Nanobody variants against dihydroorotate dehydrogenase

The target was dihydroorotate dehydrogenase, with the sequence: MKYRMVMYESNYIVVLVTVPNRDVGDEIARFLINDKLAACVNVINGLRSIYYWKGGVEEDNETLLIIKSRKDKLNDLIKSIRERHPYKVPEIIALPIIGGLTEYLEWINETLSRD

The starting nanobody binder, numbered sequentially along its chain, was: EVQLVESGGGVVQPGRSLRLSCAASGFTDDIYPMHWVRQAPGKGLEWIGWILKTGNANYNPSLKSLVTISRDDSTNTLYLQMNSLRAEDTAIYYCARLEMERHHVSEGYWGKGTLVTVSS

The predicted pose of the binder on its target:
Amino acid sequence: MKYRMVMYESNYIVVLVTVPNRDVGDEIARFLINDKLAACVNVINGLRSIYYWKGGVEEDNETLLIIKSRKDKLNDLIKSIRERHPYKVPEIIALPIIGGLTEYLEWINETLSRD
Amino acid sequence: EVQLVESGGGVVQPGRSLRLSCAASGFTDDIYPMHWVRQAPGKGLEWIGWILKTGNANYNPSLKSLVTISRDDSTNTLYLQMNSLRAEDTAIYYCARLEMERHHVSEGYWGKGTLVTVSS
Repeated sequence: MKYRMVMYESNYIVVLVTVPNRDVGDEIARFLINDKLAACVNVINGLRSIYYWKGGVEEDNETLLIIKSRKDKLNDLIKSIRERHPYKVPEIIALPIIGGLTEYLEWINETLSRD
Repeated sequence: EVQLVESGGGVVQPGRSLRLSCAASGFTDDIYPMHWVRQAPGKGLEWIGWILKTGNANYNPSLKSLVTISRDDSTNTLYLQMNSLRAEDTAIYYCARLEMERHHVSEGYWGKGTLVTVSS
């Protein structure tokens, strides 16, 4: 059997957002769910961030949001997250979902389409 | 020009409550968090908390039960409510607008501070 899959132009996305702590993460996550901007948000504590800052290497403990949504929500997602984020230039990056369990992807679409 | 002016300080008895105000002017946007910070005599700066334009606030855990930060967008004013004041709450209280990149402050605007003295 030939393996066939749709691996292009998916409407589904994962958005990664770094926040300073769980409280900020939970507030953003609840807003995105309630406003139908995300179908699901994972809030993951214990993120170790290692990065360059003004000539040196810095380390922080932060919280990661993994946001499941659709591509057509991305601009509204970014706007809403920025308004609720304490950083000047928050980490907000989107990755395409190239495929997955069909029933799960359909659930994302149905959830974001509810009134 | 951005200006931050604190008011409401003074002498207050232990156990009483006090509300400080911070009048903000000259802002062209309101994305950045507003902060309250205090400095007790002979000590370093102690962060109290911050509030976003959305009204969501975050506090120093050691002070969380004693303080409330709020804002009134119609008057562009920030408030710090302090309850059950103790002698160790004697400090100069500052409001600040801090541009944060994680824990780093890239730009900051500070008020001149208002003195609170908790004394019998």

All complexes were modelled, so structures and binding outcomes alike are predictions rather than measurements.

The first mutant carried T54V in CDR2, where threonine lay against target R84. It ranked better and became the best design so far. Valine touched both E83 and R84 of the target, and its extra methyl group probably suited their hydrocarbon stems better than a hydroxyl had.

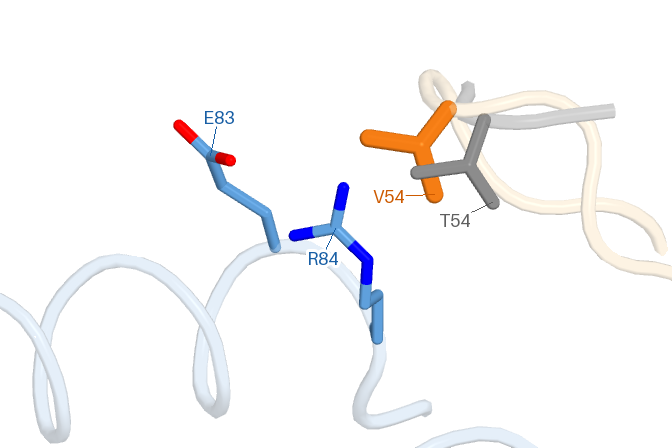
T54V beside target E83 and R84, with the old side chain gray, the new one orange and target residues blue. Dashes in these pictures mark polar contacts in a single prediction; the description keeps to bonds found in a majority of the models.

V54N/R102G altered that valine together with a CDR3 arginine that contacted target Y51, D60 and Y87 and formed a salt bridge with E62. The mutant ranked far worse and could not be placed reliably on the target. Losing the arginine's charge and reach was a plausible cause, although the polar asparagine may have contributed.

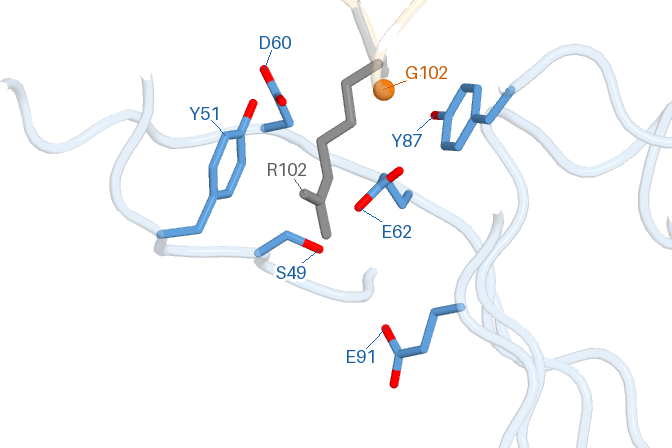
R102G with target Y51, D60, E62, Y87 and E91.

L52D/N56E changed two CDR2 residues: leucine rested against target R84, H85 and P86, and asparagine against target E27. The pair was predicted to be very harmful. No dependable binding arrangement emerged, perhaps because aspartate removed a nonpolar contact while glutamate brought like charge toward target E27.

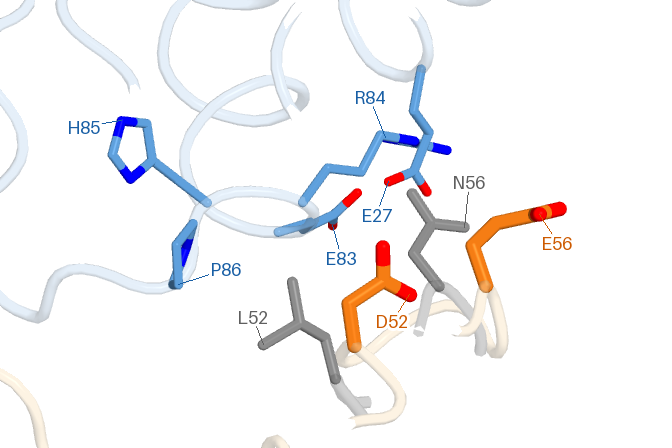
L52D/N56E with target E27, R84, H85 and P86.

In CDR1, P33L replaced a proline that only grazed target P86. The change was expected to enhance affinity and was kept. Leucine's contact was just as light, but neighboring binder Y32 gained contact with target E83 and hydrogen bonds to the backbone of target R82 and H85. Removing proline may have let the loop settle differently.

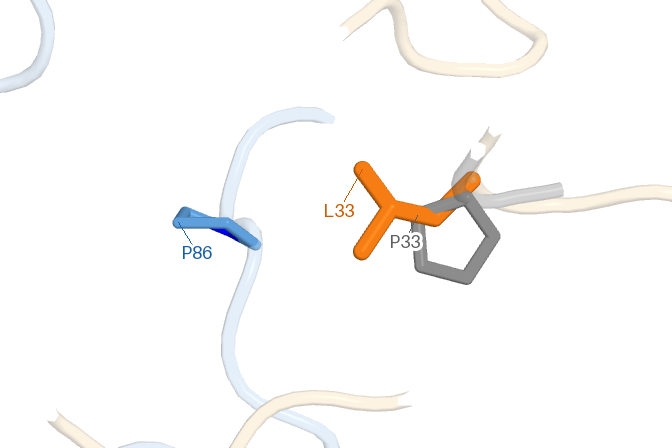
P33L beside target P86.

H103N exchanged a CDR3 histidine that touched target D60 and hydrogen bonded to it. The change was predicted to be harmless, but offered no gain and was not kept. Asparagine made the same interactions, suggesting that a hydrogen bonding group could serve here without the ring.

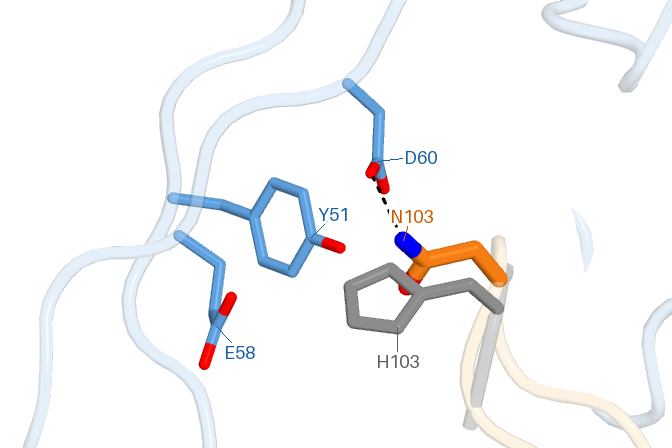
H103N with target Y51, E58 and D60.

L52Q/R102L replaced the leucine beside target R84 and H85 and the arginine that now formed salt bridges with target E62 and E91. This mutant ranked far worse, and its position on the target was uncertain. Making a nonpolar contact polar and removing a complementary charge could each have been responsible.

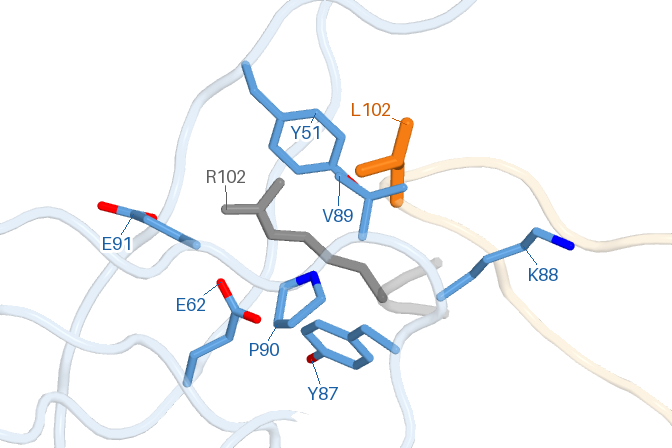
R102L laid onto the earlier design's pose, with target Y51, E62, Y87 and E91.

N58Y enlarged a CDR2 residue that hydrogen bonded to target N21 and touched V24. It was expected to reduce affinity. Tyrosine lay against target D23, V24 and E27 but lost the hydrogen bond, so the broader contact apparently did not make up for a well-placed polar group.

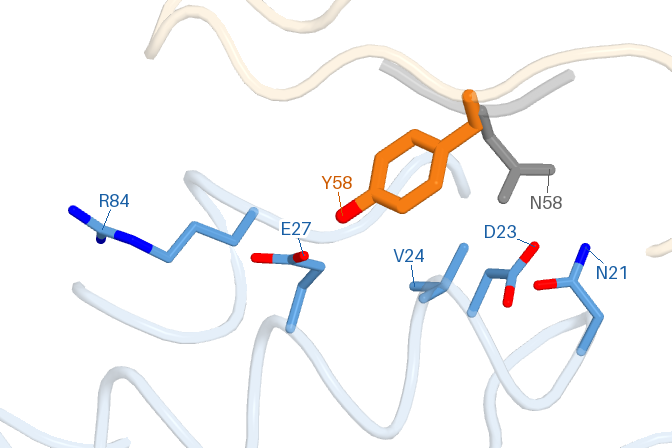
N58Y with target N21, D23, V24 and E27.

R102Y changed only the arginine, which sat against target Y51, D60 and Y87 and paired with E62 and E91. The result ranked far worse. Tyrosine instead contacted target W53 and V89, with a backbone hydrogen bond to the latter. A neutral ring evidently could not replace a positive charge among acidic and aromatic neighbors.

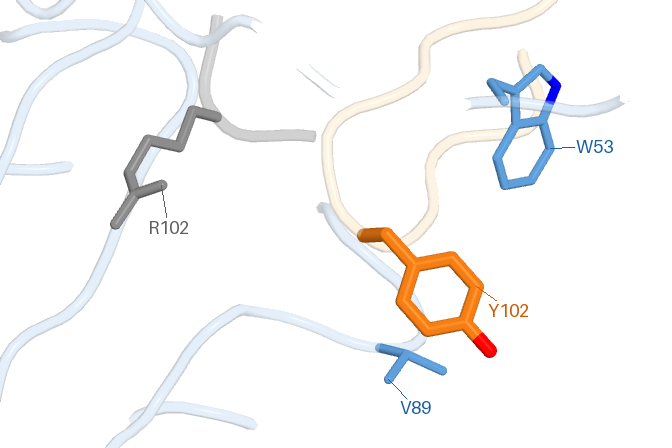
R102Y with target W53 and V89, the old binder laid onto the new pose.

M100W/R102N altered the same arginine and a CDR3 methionine that touched target P86 and bonded, backbone to backbone, with target K88. A large loss of affinity was predicted. Tryptophan kept those interactions and added target P20 and Y87, while asparagine touched only target W53. The missing salt bridges probably outweighed any benefit from the larger side chain.

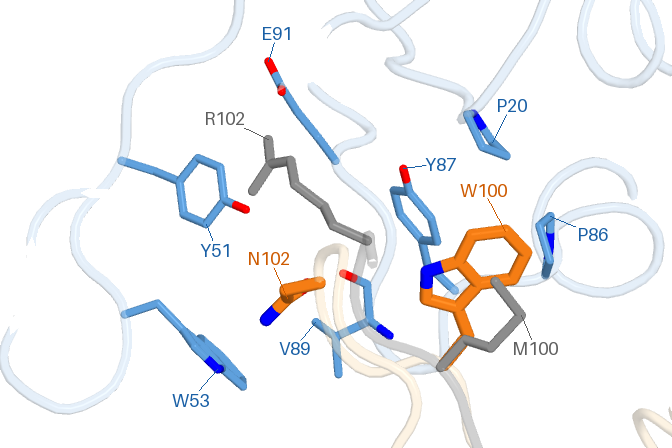
M100W/R102N with target P20, W53, P86 and Y87.

E99A shortened a CDR3 glutamate that formed a salt bridge with target K88. It ranked about the same as the best design so far, which was retained. Alanine made no lasting target contact, suggesting that this bridge contributed little, as can happen when water competes for the charges.

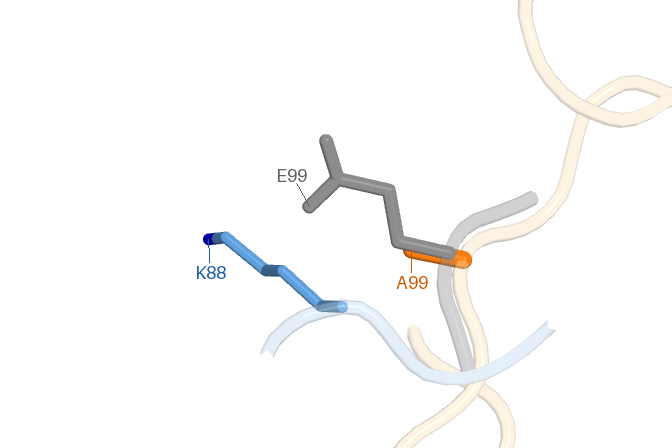
E99A beside target K88.

N56S/R102S replaced an asparagine in light contact with target E27 and R84, along with the arginine bridging target E62 and E91. The combination was predicted to be harmful. Binder S56 gained a hydrogen bond to target E27, but S102 merely brushed target Y51 and Y87. The lost charge pairing was again the likely cost.

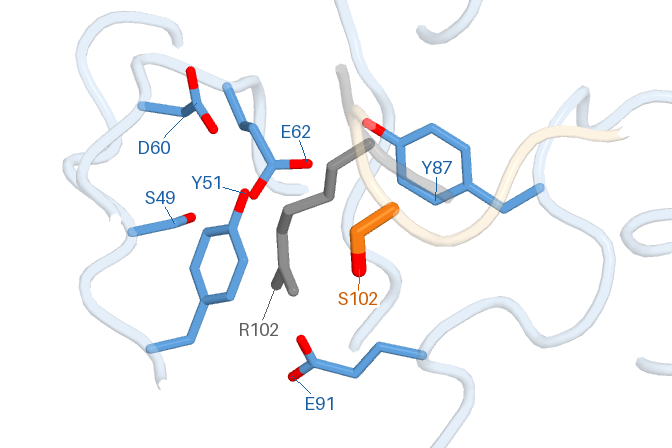
R102S with target Y51, E62, Y87 and E91.

A57T/E101Y changed a CDR2 alanine that skimmed target E27 and a CDR3 glutamate that touched target W53, K88 and V89, hydrogen bonding to the backbone of K88 and V89. The mutant ranked better, and both changes were carried forward. Threonine remained peripheral, while tyrosine lay against target W53 and K88 without those hydrogen bonds. An aromatic ring may suit the indole and lysine stem, but neither change was tested alone.

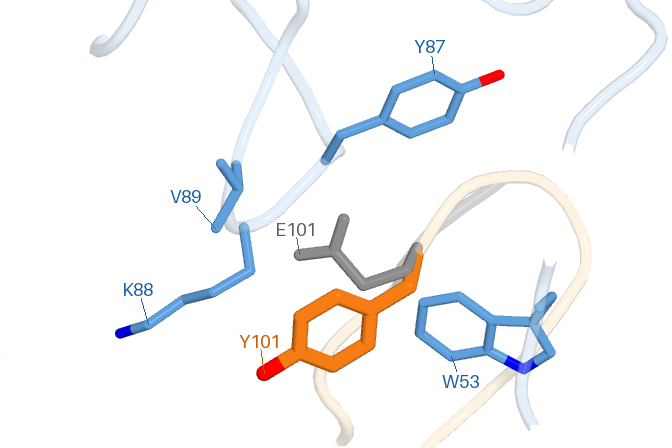
E101Y with target W53, Y87, K88 and V89.

In Y32R/N58D, the old tyrosine touched target E83 and bonded to the backbone of R82 and H85, while the asparagine bonded to target N21. Together the changes were predicted to be helpful, giving a new best design so far. Arginine hydrogen bonded to the backbone of target H85 and P86, and aspartate kept the bond to target N21 and touched V24. These interactions may have outweighed the like charges now near target K88 and D23, although the credit could not be divided.

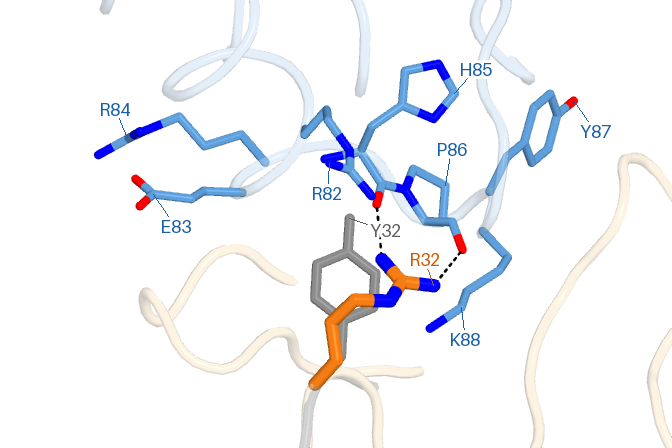
Y32R with target R82, H85, P86 and K88.

W50T replaced a CDR2 tryptophan lying across target V24 and P86. It ranked worse. Threonine made no persistent contact with the target and was probably too short to cover this nonpolar patch.

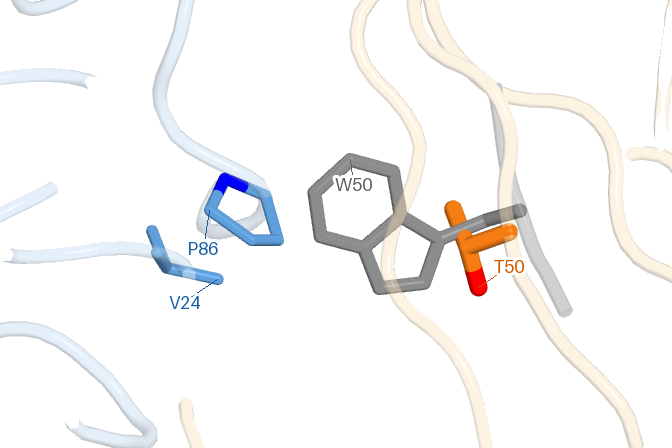
W50T with target V24 and P86.

L52Q on its own altered the leucine against target R84 and H85. It was expected to reduce affinity sharply. Glutamine still touched target R84 and even hydrogen bonded to the backbone of R84 and H85. Those bonds may not have repaid the cost of stripping water from an amide where leucine had fitted.

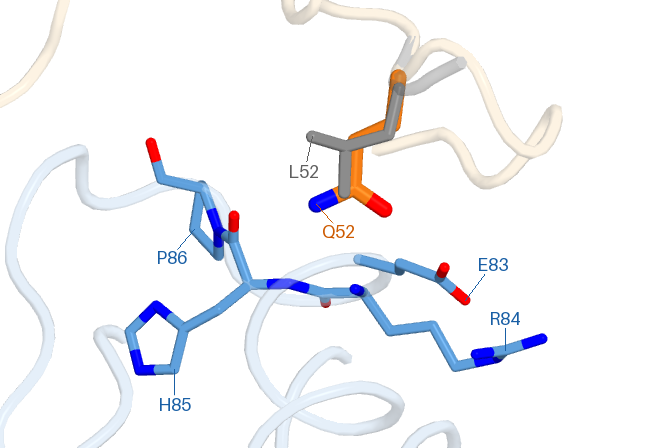
L52Q with target E83, R84, H85 and P86.

W50Y also replaced the tryptophan over target V24 and P86. It was predicted to be harmless, and the best design so far stayed unchanged. Tyrosine kept contact with target P86 but not V24. Set beside the threonine mutant, this suggested that a ring reaching the proline was sufficient.

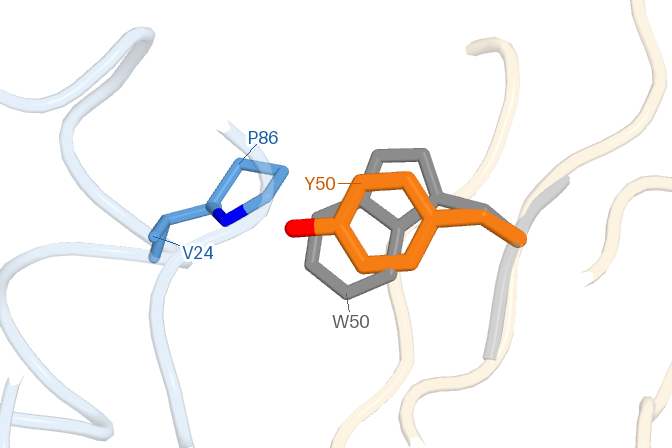
W50Y with target V24 and P86.

R32M/V54L exchanged the arginine bonded to the backbone of target H85 and P86 and the valine against target E83 and R84. The pair ranked worse. Leucine kept valine's partners, whereas methionine made no stable target contact. The lost hydrogen bonds were the likelier cause, though leucine's extra bulk could not be excluded.

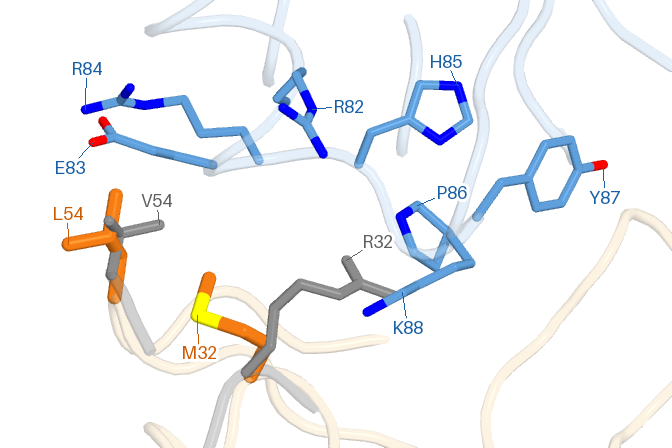
R32M/V54L with target E83, R84, H85 and P86.

R32F/L52R changed that same arginine and the leucine beside target R84 and H85. Affinity was expected to fall. Phenylalanine did not consistently engage the target, while binder R52 touched target E83 and R84 and bonded to the backbone of R82 and H85. These new bonds apparently did not compensate for the original pair of side chains.

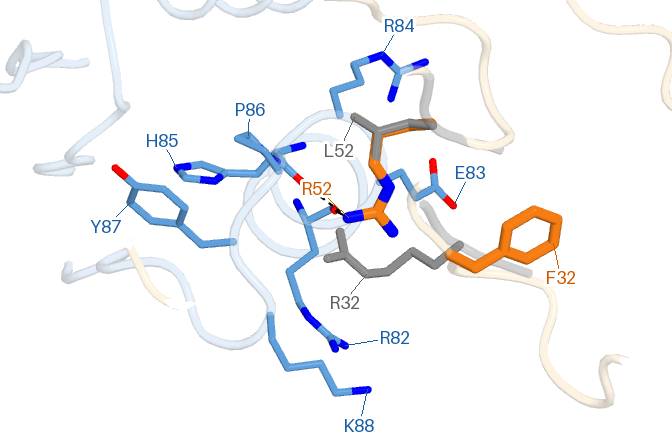
R32F/L52R with target R82, E83, R84, H85 and P86.

M100Y/R102I replaced the methionine against target P86 and Y87 and the arginine paired with target E62 and E91. The mutant ranked far worse. Tyrosine preserved methionine's contacts, but isoleucine lay against target W53 and V89, again pointing to the lost salt bridges as the probable cause.

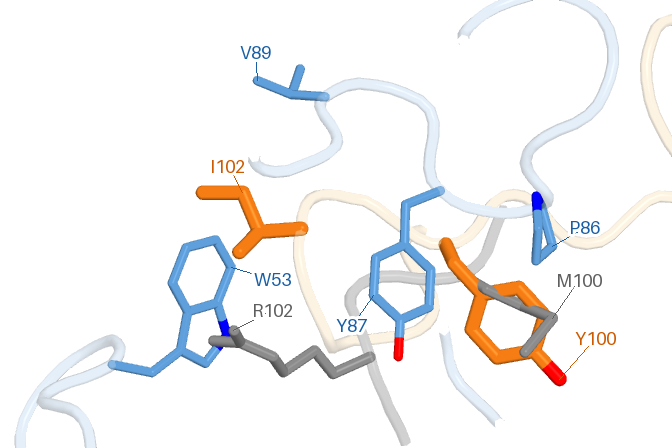
M100Y/R102I with target W53, P86, Y87 and V89, the old binder laid onto the new pose.

The best design overall carried Y32R/P33L/T54V/A57T/N58D/E101Y. It ranked far better than the start, and its interface was predicted with confidence.

Its sequence was: EVQLVESGGGVVQPGRSLRLSCAASGFTDDIRLMHWVRQAPGKGLEWIGWILKVGNTDYNPSLKSLVTISRDDSTNTLYLQMNSLRAEDTAIYYCARLEMYRHHVSEGYWGKGTLVTVSS

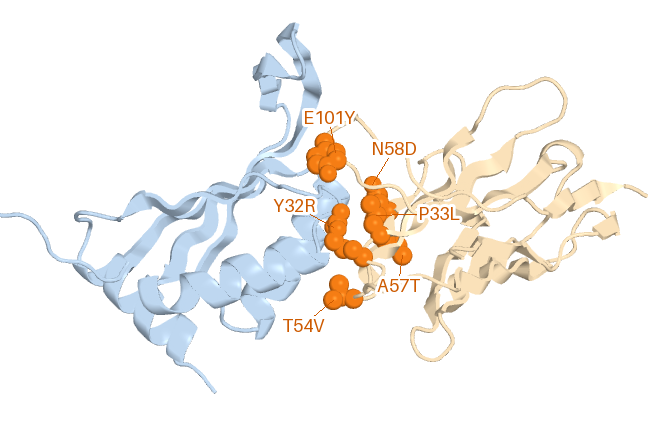
The whole final complex, with the target pale blue, the binder pale orange and side chains that differ from the start as orange spheres.

Against this target, the predictions most consistently favored arginine at binder position 102, lying against target Y51 and Y87 and pairing with E62 and E91. Every mutant lacking it ranked worse or far worse, although only R102Y isolated the effect. Along target residues E83 to P86, they favored nonpolar contacts from the binder: tryptophan or tyrosine at 50, leucine at 52 and valine at 54. Leucine was also preferred to proline at binder position 33.

Less certainly, because the evidence came largely from paired changes, the predictions favored a binder side chain at 32 that donates hydrogen bonds to the target backbone, a small polar residue at 58 facing target N21, and tyrosine at 101 against target W53 and K88. The binder tolerated alanine at 99 and asparagine at 103. The predictions argued against removing its arginine at 102, or placing a polar or charged residue at 52, a small one at 50 or a bulky ring at 58, even where the replacement made new contacts.